# Mutating a minibinder against an Algoriphagus receiver domain protein

The target is a response regulator receiver domain-containing protein from Algoriphagus, possibly just one domain of it. Its site is a hydrophobic patch bordered by mostly acidic residues.

Target sequence: MPLLNIKREILIVEDDQHFHMMLKKAFLTLDPNLTLHSFFDGLDAIEFVRDPMEDSDKQYKSVILLDLTMPILDGWGFLDLFKSLPQEVQDQYTIFIVSSSINKSDRDKALTYSSVKHYYTKPLLVADFNQILKACDEALD

Starting minibinder, 93 residues: SEARELKALLASYQEKFFRLAKMHIDDLDSPAAKARLRAFTARVKGNFKRGNAEVAGLDTDSPENLARIREQMDGVNRASKEIAGMYLRAIAQ

Predicted complex (target, then binder):
């Protein structure tokens, strides 16, 4: 039963606590059953991704919303470490960059990472939230 | 107070630097690369000790106090970027 087994999961990786609260409010309004994980730097986020719960029943990709600028391990450091993980771990995630940077070179560089699906400049629009939620419905292959 | 909150955050940043350093070192195969990152980590530990002493008594929210604590936090972030760069150069070999 897809409805009983579909658990949308989004990892928010962002140092700004107010931005986290805004994203959580927006996403939970659209899907009250969404699972959200908050990480305030790339280190906590990569540790979570590297050591997932052993769940052979996982059927759908999780989404990572990744800011580029963070303390400790920034978004670039996260992307480089993520790229070094086993492919079966990488395949469990779709990464969206969410950044204040309008720098074309940042966008171009981010899109060279195969797990990065899209680059959003803050602020997110309504259509962006819907696109992100739809990505949570992508089946693992 | 904000100063006390920032000092707590500074301590958290320092702890996370050491977690980051350990993760990078453990992921390397080269003994020489591990030794370079360990040596850097040891120097950073000394810097954190000195920085902690410098801000230990700063408990009021004057702009000067907050700036000095934030400067120590910037130092942690610079160290974290440096060790990540060392790691990335090591795995590029």
């Amino acid at each position: 039963m897809p409805l009983l087994n579909i658990k949308r999961e989004i990892l928010i990786v962002e140092d700004d606590q107010h931005f986290h609260m805004m994203l959580k409010k927006a996403f939970l309004t659209l899907d009250p059953n969404l699972t959200l994980h908050s990480f305030f730097d790339g280190l906590d986020a990569i540790e979570f991704v590297r050591d997932p719960m052993e769940d052979s029943d996982k059927q759908y990709k999780s989404v990572i919303l990744l800011d580029l600028t963070m303390p400790i391990l920034d978004g670039w450091g996260f992307l480089d470490l993520f790229k070094s993980l086993p492919q079966e771990v990488q395949d469990q995630y779709t990464i969206f960059i969410v950044s204040s940077s309008i720098n074309k070179s940042d966008r171009d560089k981010a899109l060279t990472y195969s797990s990065v699906k899209h680059y959003y400049t803050k602020p997110l629009l309504v259509a962006d939230f819907n696109q992100i939620l739809k990505a949570c419905d992508e089946a693992l292959d | 107070s904000e100063a006390r909150e920032l000092k707590a955050l500074l301590a958290s940043y320092q702890e996370k630097f050491f977690r980051l350093a350990k993760m990078h070192i453990d992921d390397l195969d080269s003994p020489a690369a591990k030794a370079r990152l360990r040596a850097f980590t040891a120097r950073v530990k000394g810097n954190f000790k000195r920085g902690n002493a410098e801000v230990a008594g700063l408990d009021t929210d004057s702009p000067e106090n907050l700036a000095r604590i934030r400067e120590q936090m910037d130092g942690v972030n610079r160290a974290s970027k440096e060790i990540a760069g060392m790691y990335l150069r090591a795995i590029a070999q």

On the target, helix residues L43, I46 and L81 and loop residues P71, I72 and L73 supply the nonpolar surface, while D41, D44, E47, D74, D80 and R50 supply the charges. The binder faces this site with helices 1 and 3.

All structures here, and all gains, losses and neutral effects, are computed estimates rather than measurements. Each trial mutates the reference, meaning the best design so far.

## Trial 1: H24F

The predicted interface with H24F is likely better than that of the reference, here the starting design. Both rings at this helix 1 position rest against target L81. Phenylalanine is less polar than histidine and probably suits the leucine better. H24F is carried forward.

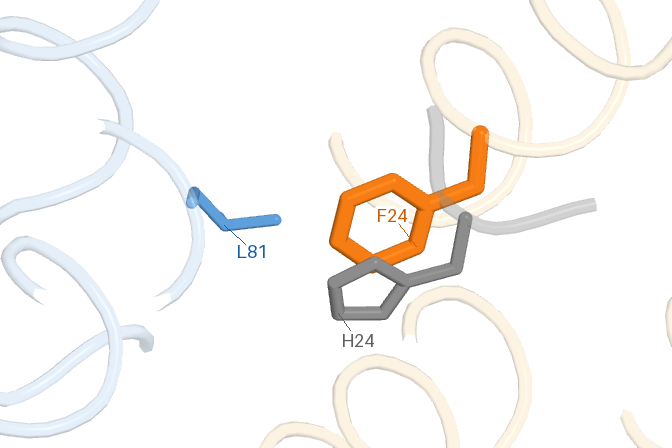
H24F beside target L81, with the old side chain in gray, the new one in orange and the target in blue. The close-ups each come from a single predicted structure, whose polar contacts are dashed; the text goes by what most predictions agree on, which may be fewer bonds.

## Trial 2: K16V

With K16V, the binder is predicted to fall far short of the reference. Binder K16, on helix 1, forms salt bridges with target D41 and D44 and lies against L43 and I72. The variant cannot be placed reliably on the target, plausibly because valine lacks both the charge and the reach. K16 stays.

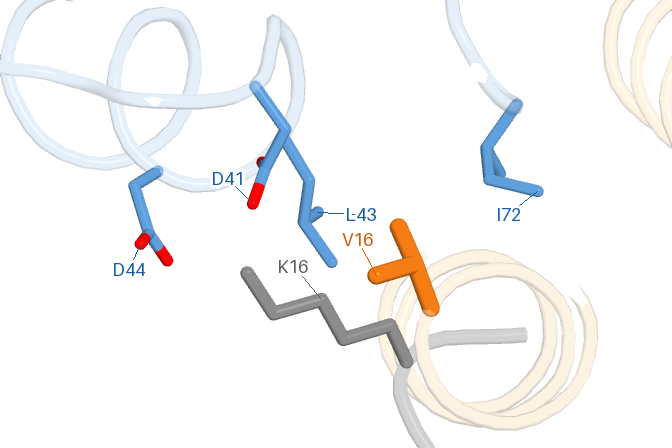
K16V with target D41, L43, D44 and I72.

## Trial 3: L20I and A84Q

Introducing L20I and A84Q is expected to lower binding sharply. On helix 1, I20 keeps target L43 and adds I72 and L73. On helix 3, A84 only grazes target L73, whereas Q84 hydrogen-bonds to D74 and meets G77. Binder M23 gains target E47, but binder D27 loses its salt bridge to R50, and binder L88 leaves D80 and L81.

The new contacts may come at the cost of the wider fit, though neither mutation can be blamed alone. Both are dropped.

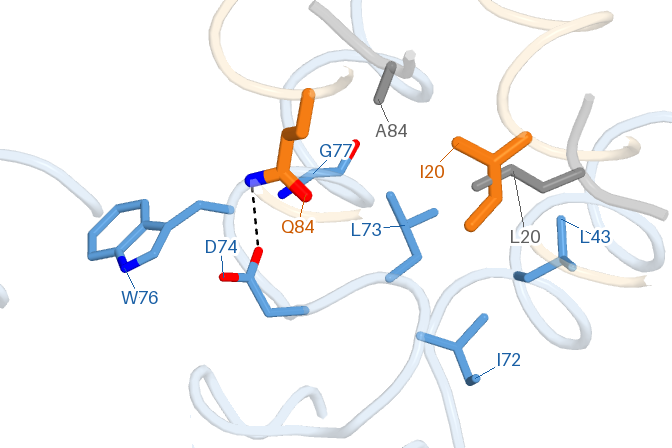
L20I and A84Q with target L43, I72, L73, D74, W76 and G77.

## Trial 4: K49R and S80A

The modelled interface with K49R and S80A is about equal to that of the reference. Binder position 49, on helix 2, makes no lasting target contact with either residue. On helix 3, alanine meets target I72 as serine does, suggesting that the hydroxyl is dispensable. The reference is unchanged.

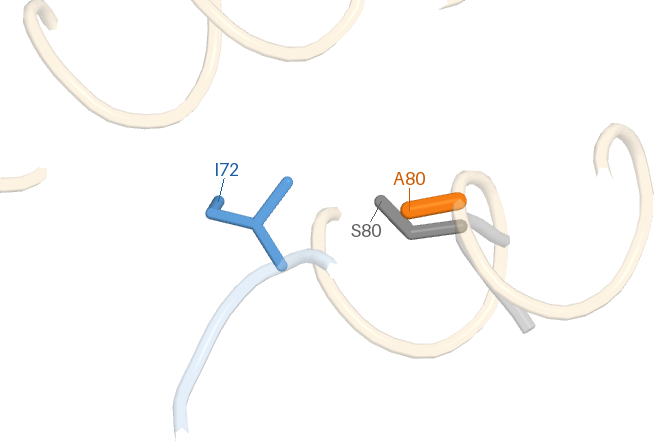
S80A beside target I72.

## Trial 5: R19Y

The R19Y binder underperforms the reference by a large predicted margin. Binder R19, on helix 1, lies against target L43 and pairs with D44 and E47. Tyrosine holds no stable contact, and binder K16 also loses L43. Removing a positive charge from this acidic edge is the likely cost. R19 stays.

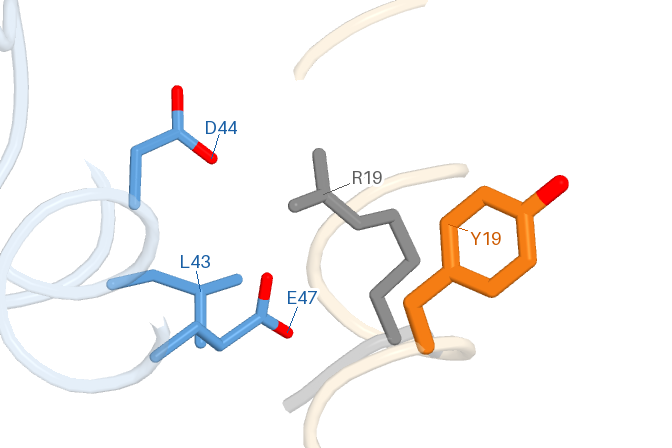
R19Y with target L43, D44 and E47.

## Trial 6: I91V

Introducing I91V is predicted to lower binding. Binder I91, on helix 3, only brushes target S84, and the shorter valine makes no persistent contact. So marginal a contact does not readily explain the loss. I91 stays.

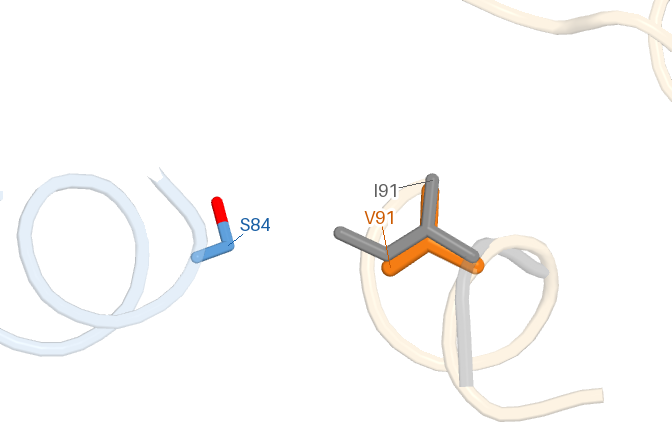
I91V near target S84.

## Trial 7: A32E and A84L

The computed interface with A32E and A84L is likely better than that of the reference. Binder L84 trades alanine's faint contact with target L73 for packing against G77 and L81. Binder K16 gains packing against target D41, while binder L88 loses L81.

Position 32, on binder helix 2, has no regular target partner before or after. Added nonpolar packing by leucine is therefore the likelier explanation, although the pair is not separated. Both mutations join H24F in the reference.

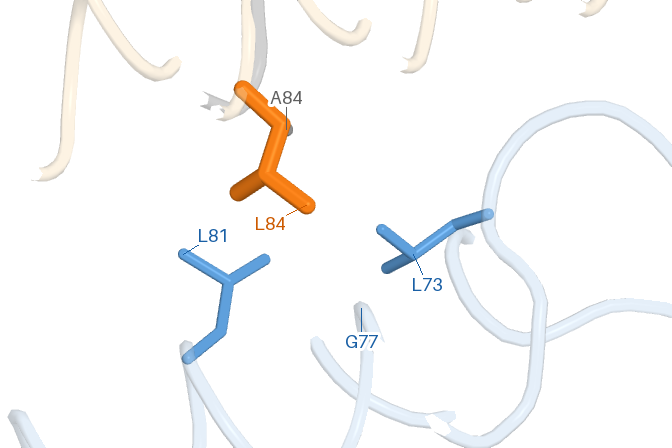
A84L with target L73, G77 and L81.

## Trial 8: A79D

With A79D, the binder is predicted to perform like the reference. Neither residue at this helix 3 position engages the target steadily, which may be why an extra negative charge is tolerated despite the acidic site. A79D is not kept.

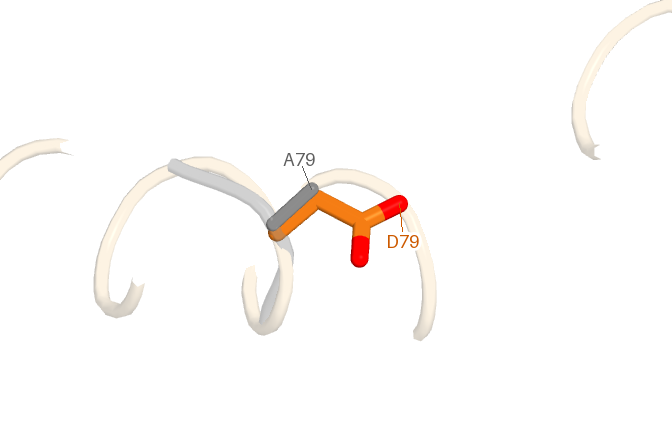
A79D, with no target residue near enough to draw.

## Trial 9: L88M

Introducing L88M is expected to leave binding about the same. Leucine and methionine both reach from helix 3 to target D80, and their similar size and nonpolar character seem to make them interchangeable here. L88 stays.

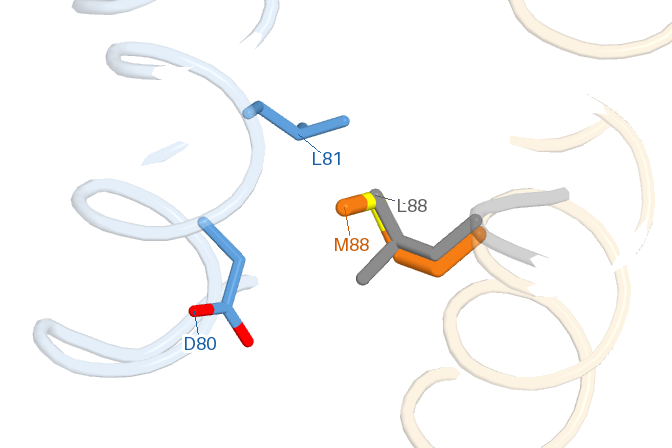
L88M with target D80 and L81.

## Trial 10: S80F

The predicted interface with S80F is likely worse than that of the reference. Both side chains touch target I72, so the contacts alone give no reason. Since alanine is tolerated in trial 4, the ring may be too bulky for the space. The binder keeps S80.

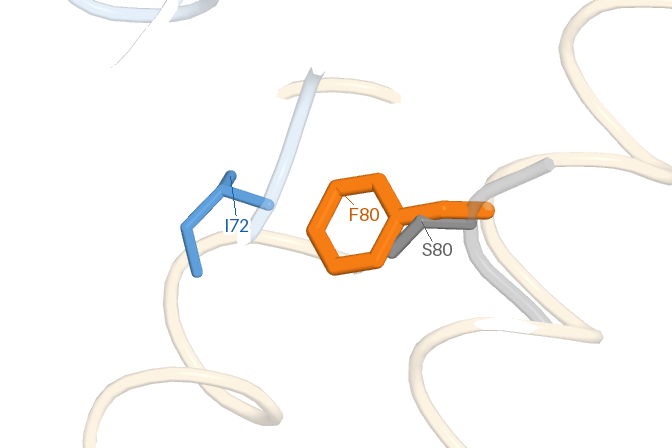
S80F beside target I72.

## Trial 11: S80T and L84N

With S80T and L84N, the modelled binder greatly underperforms the reference. Binder T80 still meets target I72, while N84 keeps target L81 but loses G77. Binder L88 regains L81, and binder K16 loses its packing against D41.

A polar amide at position 84 accompanies a large loss here and in trial 3, hinting at a nonpolar preference, but each case includes a second mutation. Both changes are dropped.

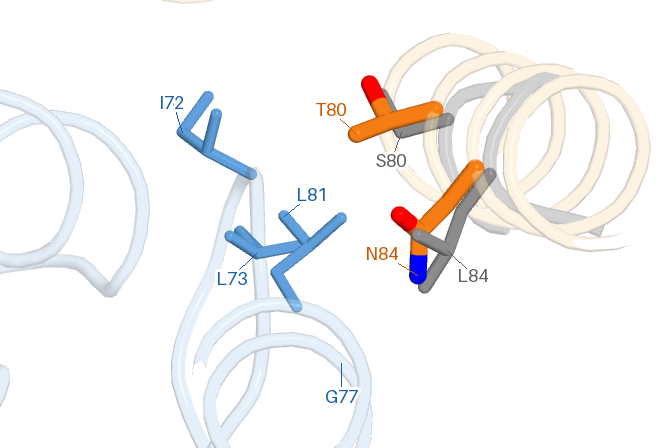
S80T and L84N with target I72, L73, G77 and L81.

## Trial 12: F24H

Introducing F24H is predicted to lower binding. The restored histidine still touches target L81. This mirrors trial 1 in a newer background and supports the inference that the less polar ring is the better partner for leucine. F24 stays.

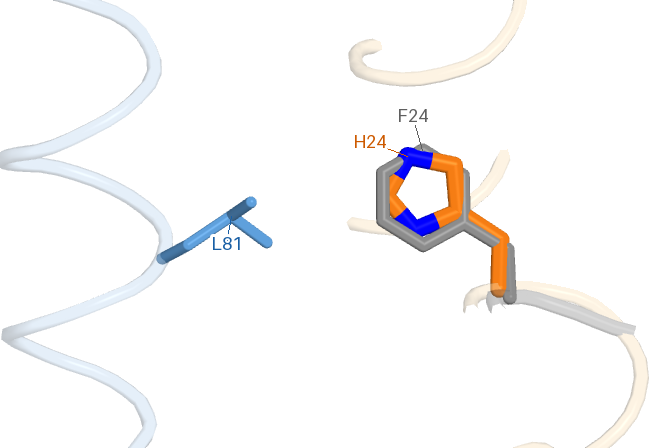
F24H beside target L81.

## Trial 13: K16I and R19H

The computed interface with K16I and R19H is likely far worse than that of the reference. The original residues form salt bridges to target D41, D44 and E47 and cover L43 and I72. The variant has no dependable binding pose, so its contacts cannot be read. Loss of positive charge fits trials 2 and 5, and neither mutation is kept.

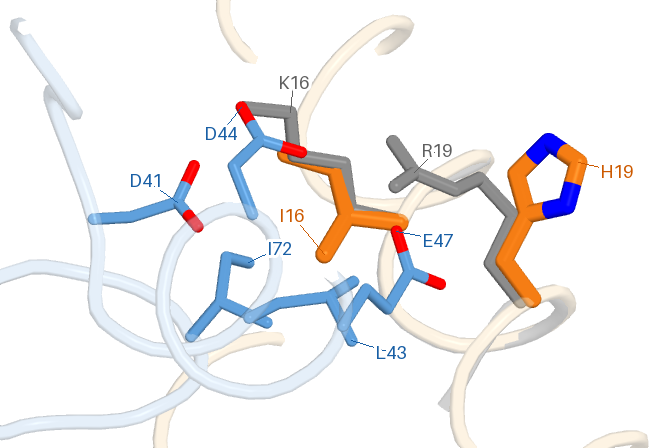
K16I and R19H laid onto the earlier design's pose, with target D41, L43, D44, E47 and I72.

## Trial 14: S80F and G85D

With S80F and G85D, the binder is predicted to underperform the reference. Binder F80 retains the contact with target I72, position 85 on helix 3 has no consistent partner either way, and binder K16 loses its packing against D41. S80F alone is already unfavorable, so G85D need not contribute. Both are dropped.

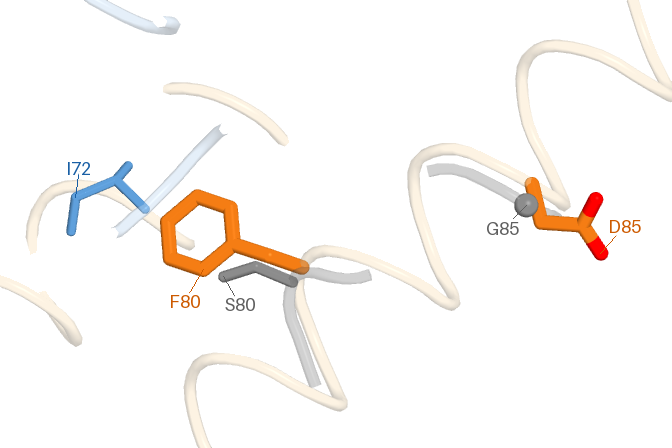
S80F and G85D with target I72.

## Trial 15: Y13I

Introducing Y13I is expected to weaken binding. Binder Y13, on helix 1, spans target P71 and I72, whereas isoleucine reaches only I72. Aromatic rings often stack well against proline, and losing that contact probably explains the result. Y13 stays.

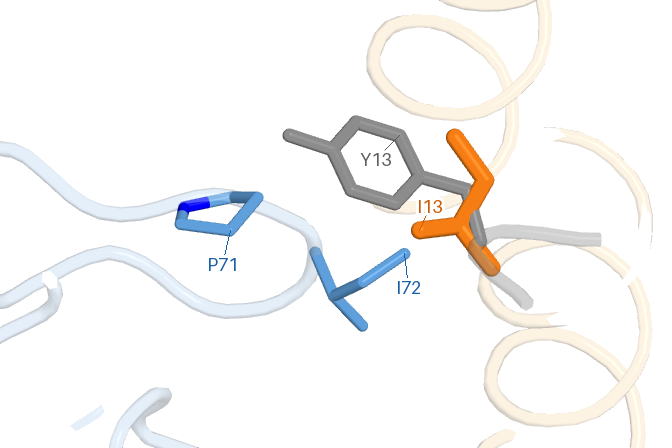
Y13I with target P71 and I72.

## Trial 16: R19E and L88F

The modelled interface with R19E and L88F is likely much worse than that of the reference. Binder E19 gives up arginine's salt bridges and puts a negative charge beside target D44. Binder F88 keeps target D80 and adds L81, while binder K16 and L84 lose packing against D41 and G77, respectively.

Charge reversal is the likelier cause given trial 5, but the effect of L88F is not isolated. Neither is kept.

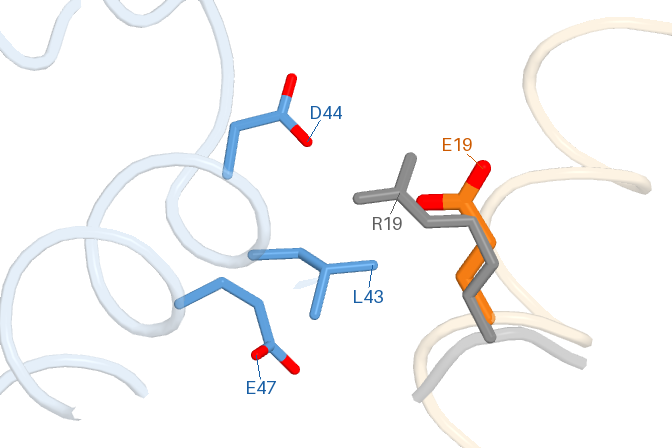
R19E with target L43, D44 and E47.

## Trial 17: Y13F and R19N

With Y13F and R19N, the binder is predicted to trail the reference by a wide margin. Binder F13 preserves the contacts with target P71 and I72. Binder N19 only skims L43 and loses the salt bridges to D44 and E47. This points to R19N, without showing that Y13F is harmless. Both are dropped.

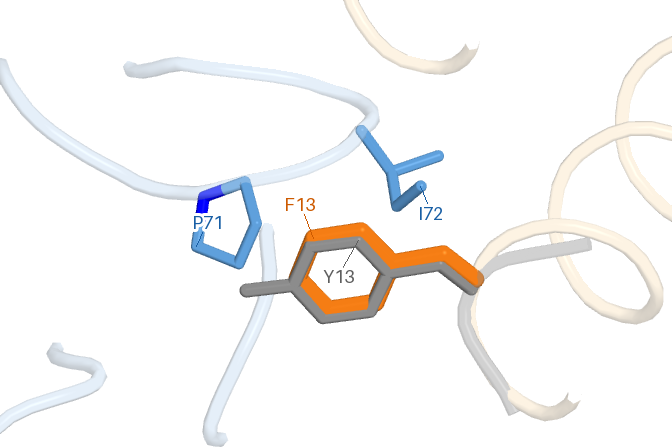
Y13F with target P71 and I72.

## Trial 18: L20G

Introducing L20G is predicted to lower binding greatly. Binder L20 sits against target L43, which glycine scarcely reaches. Removing the side chain probably leaves a gap in the nonpolar interface, and glycine may also destabilize helix 1. L20 stays.

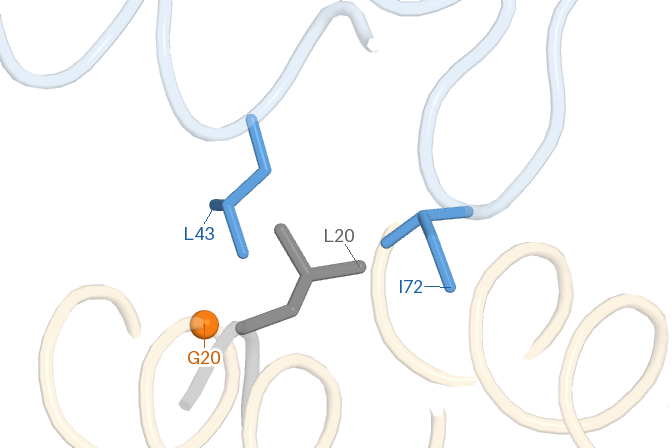
L20G with target L43 and I72.

## The final design

The best design is the reference from trial 7, carrying H24F, A32E and A84L. It is predicted to be far better than the start, and its interface is modelled with confidence.

Final sequence: SEARELKALLASYQEKFFRLAKMFIDDLDSPEAKARLRAFTARVKGNFKRGNAEVAGLDTDSPENLARIREQMDGVNRASKEILGMYLRAIAQ

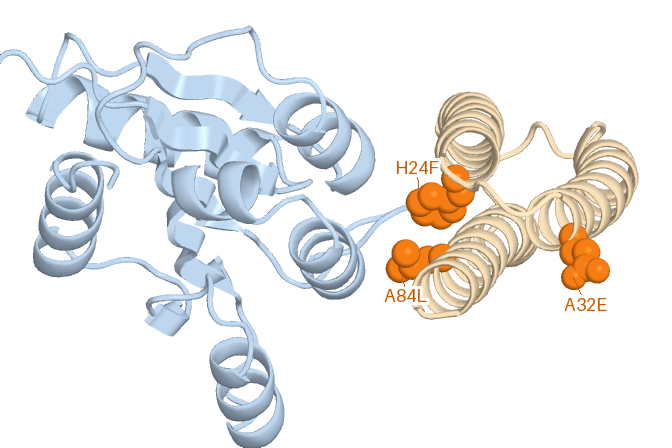
The final complex, with the target in pale blue, the binder in pale orange and the side chains changed from the start as orange spheres.

## What this target wants from a binder

The predictions favor long, positive side chains at binder positions 16 and 19. K16 pairs with target D41 and D44, R19 pairs with D44 and E47, and both lie across L43. Every variant lacking either is predicted to be far worse.

Over the hydrophobic patch, they favor an aromatic ring at binder position 13 against target P71 and I72, leucine at 20 against L43, and phenylalanine at 24 against L81. Leucine at binder position 84, against target G77 and L81, also appears favorable, though it is never tested alone.

Elsewhere on the binder, the predictions favor a small residue at 80, accept leucine or methionine at 88, and prefer isoleucine to valine at 91. Other final contacts go untested: binder M23 against target I46 and R50, binder D27 paired with R50, and binder N77 hydrogen-bonded to the I72 backbone.

The predictions argue against removing or reversing the binder's charge at 16 or 19, glycine at 20, isoleucine at 13, histidine at 24, a bulky ring at 80 and, less certainly, polar amides at 84.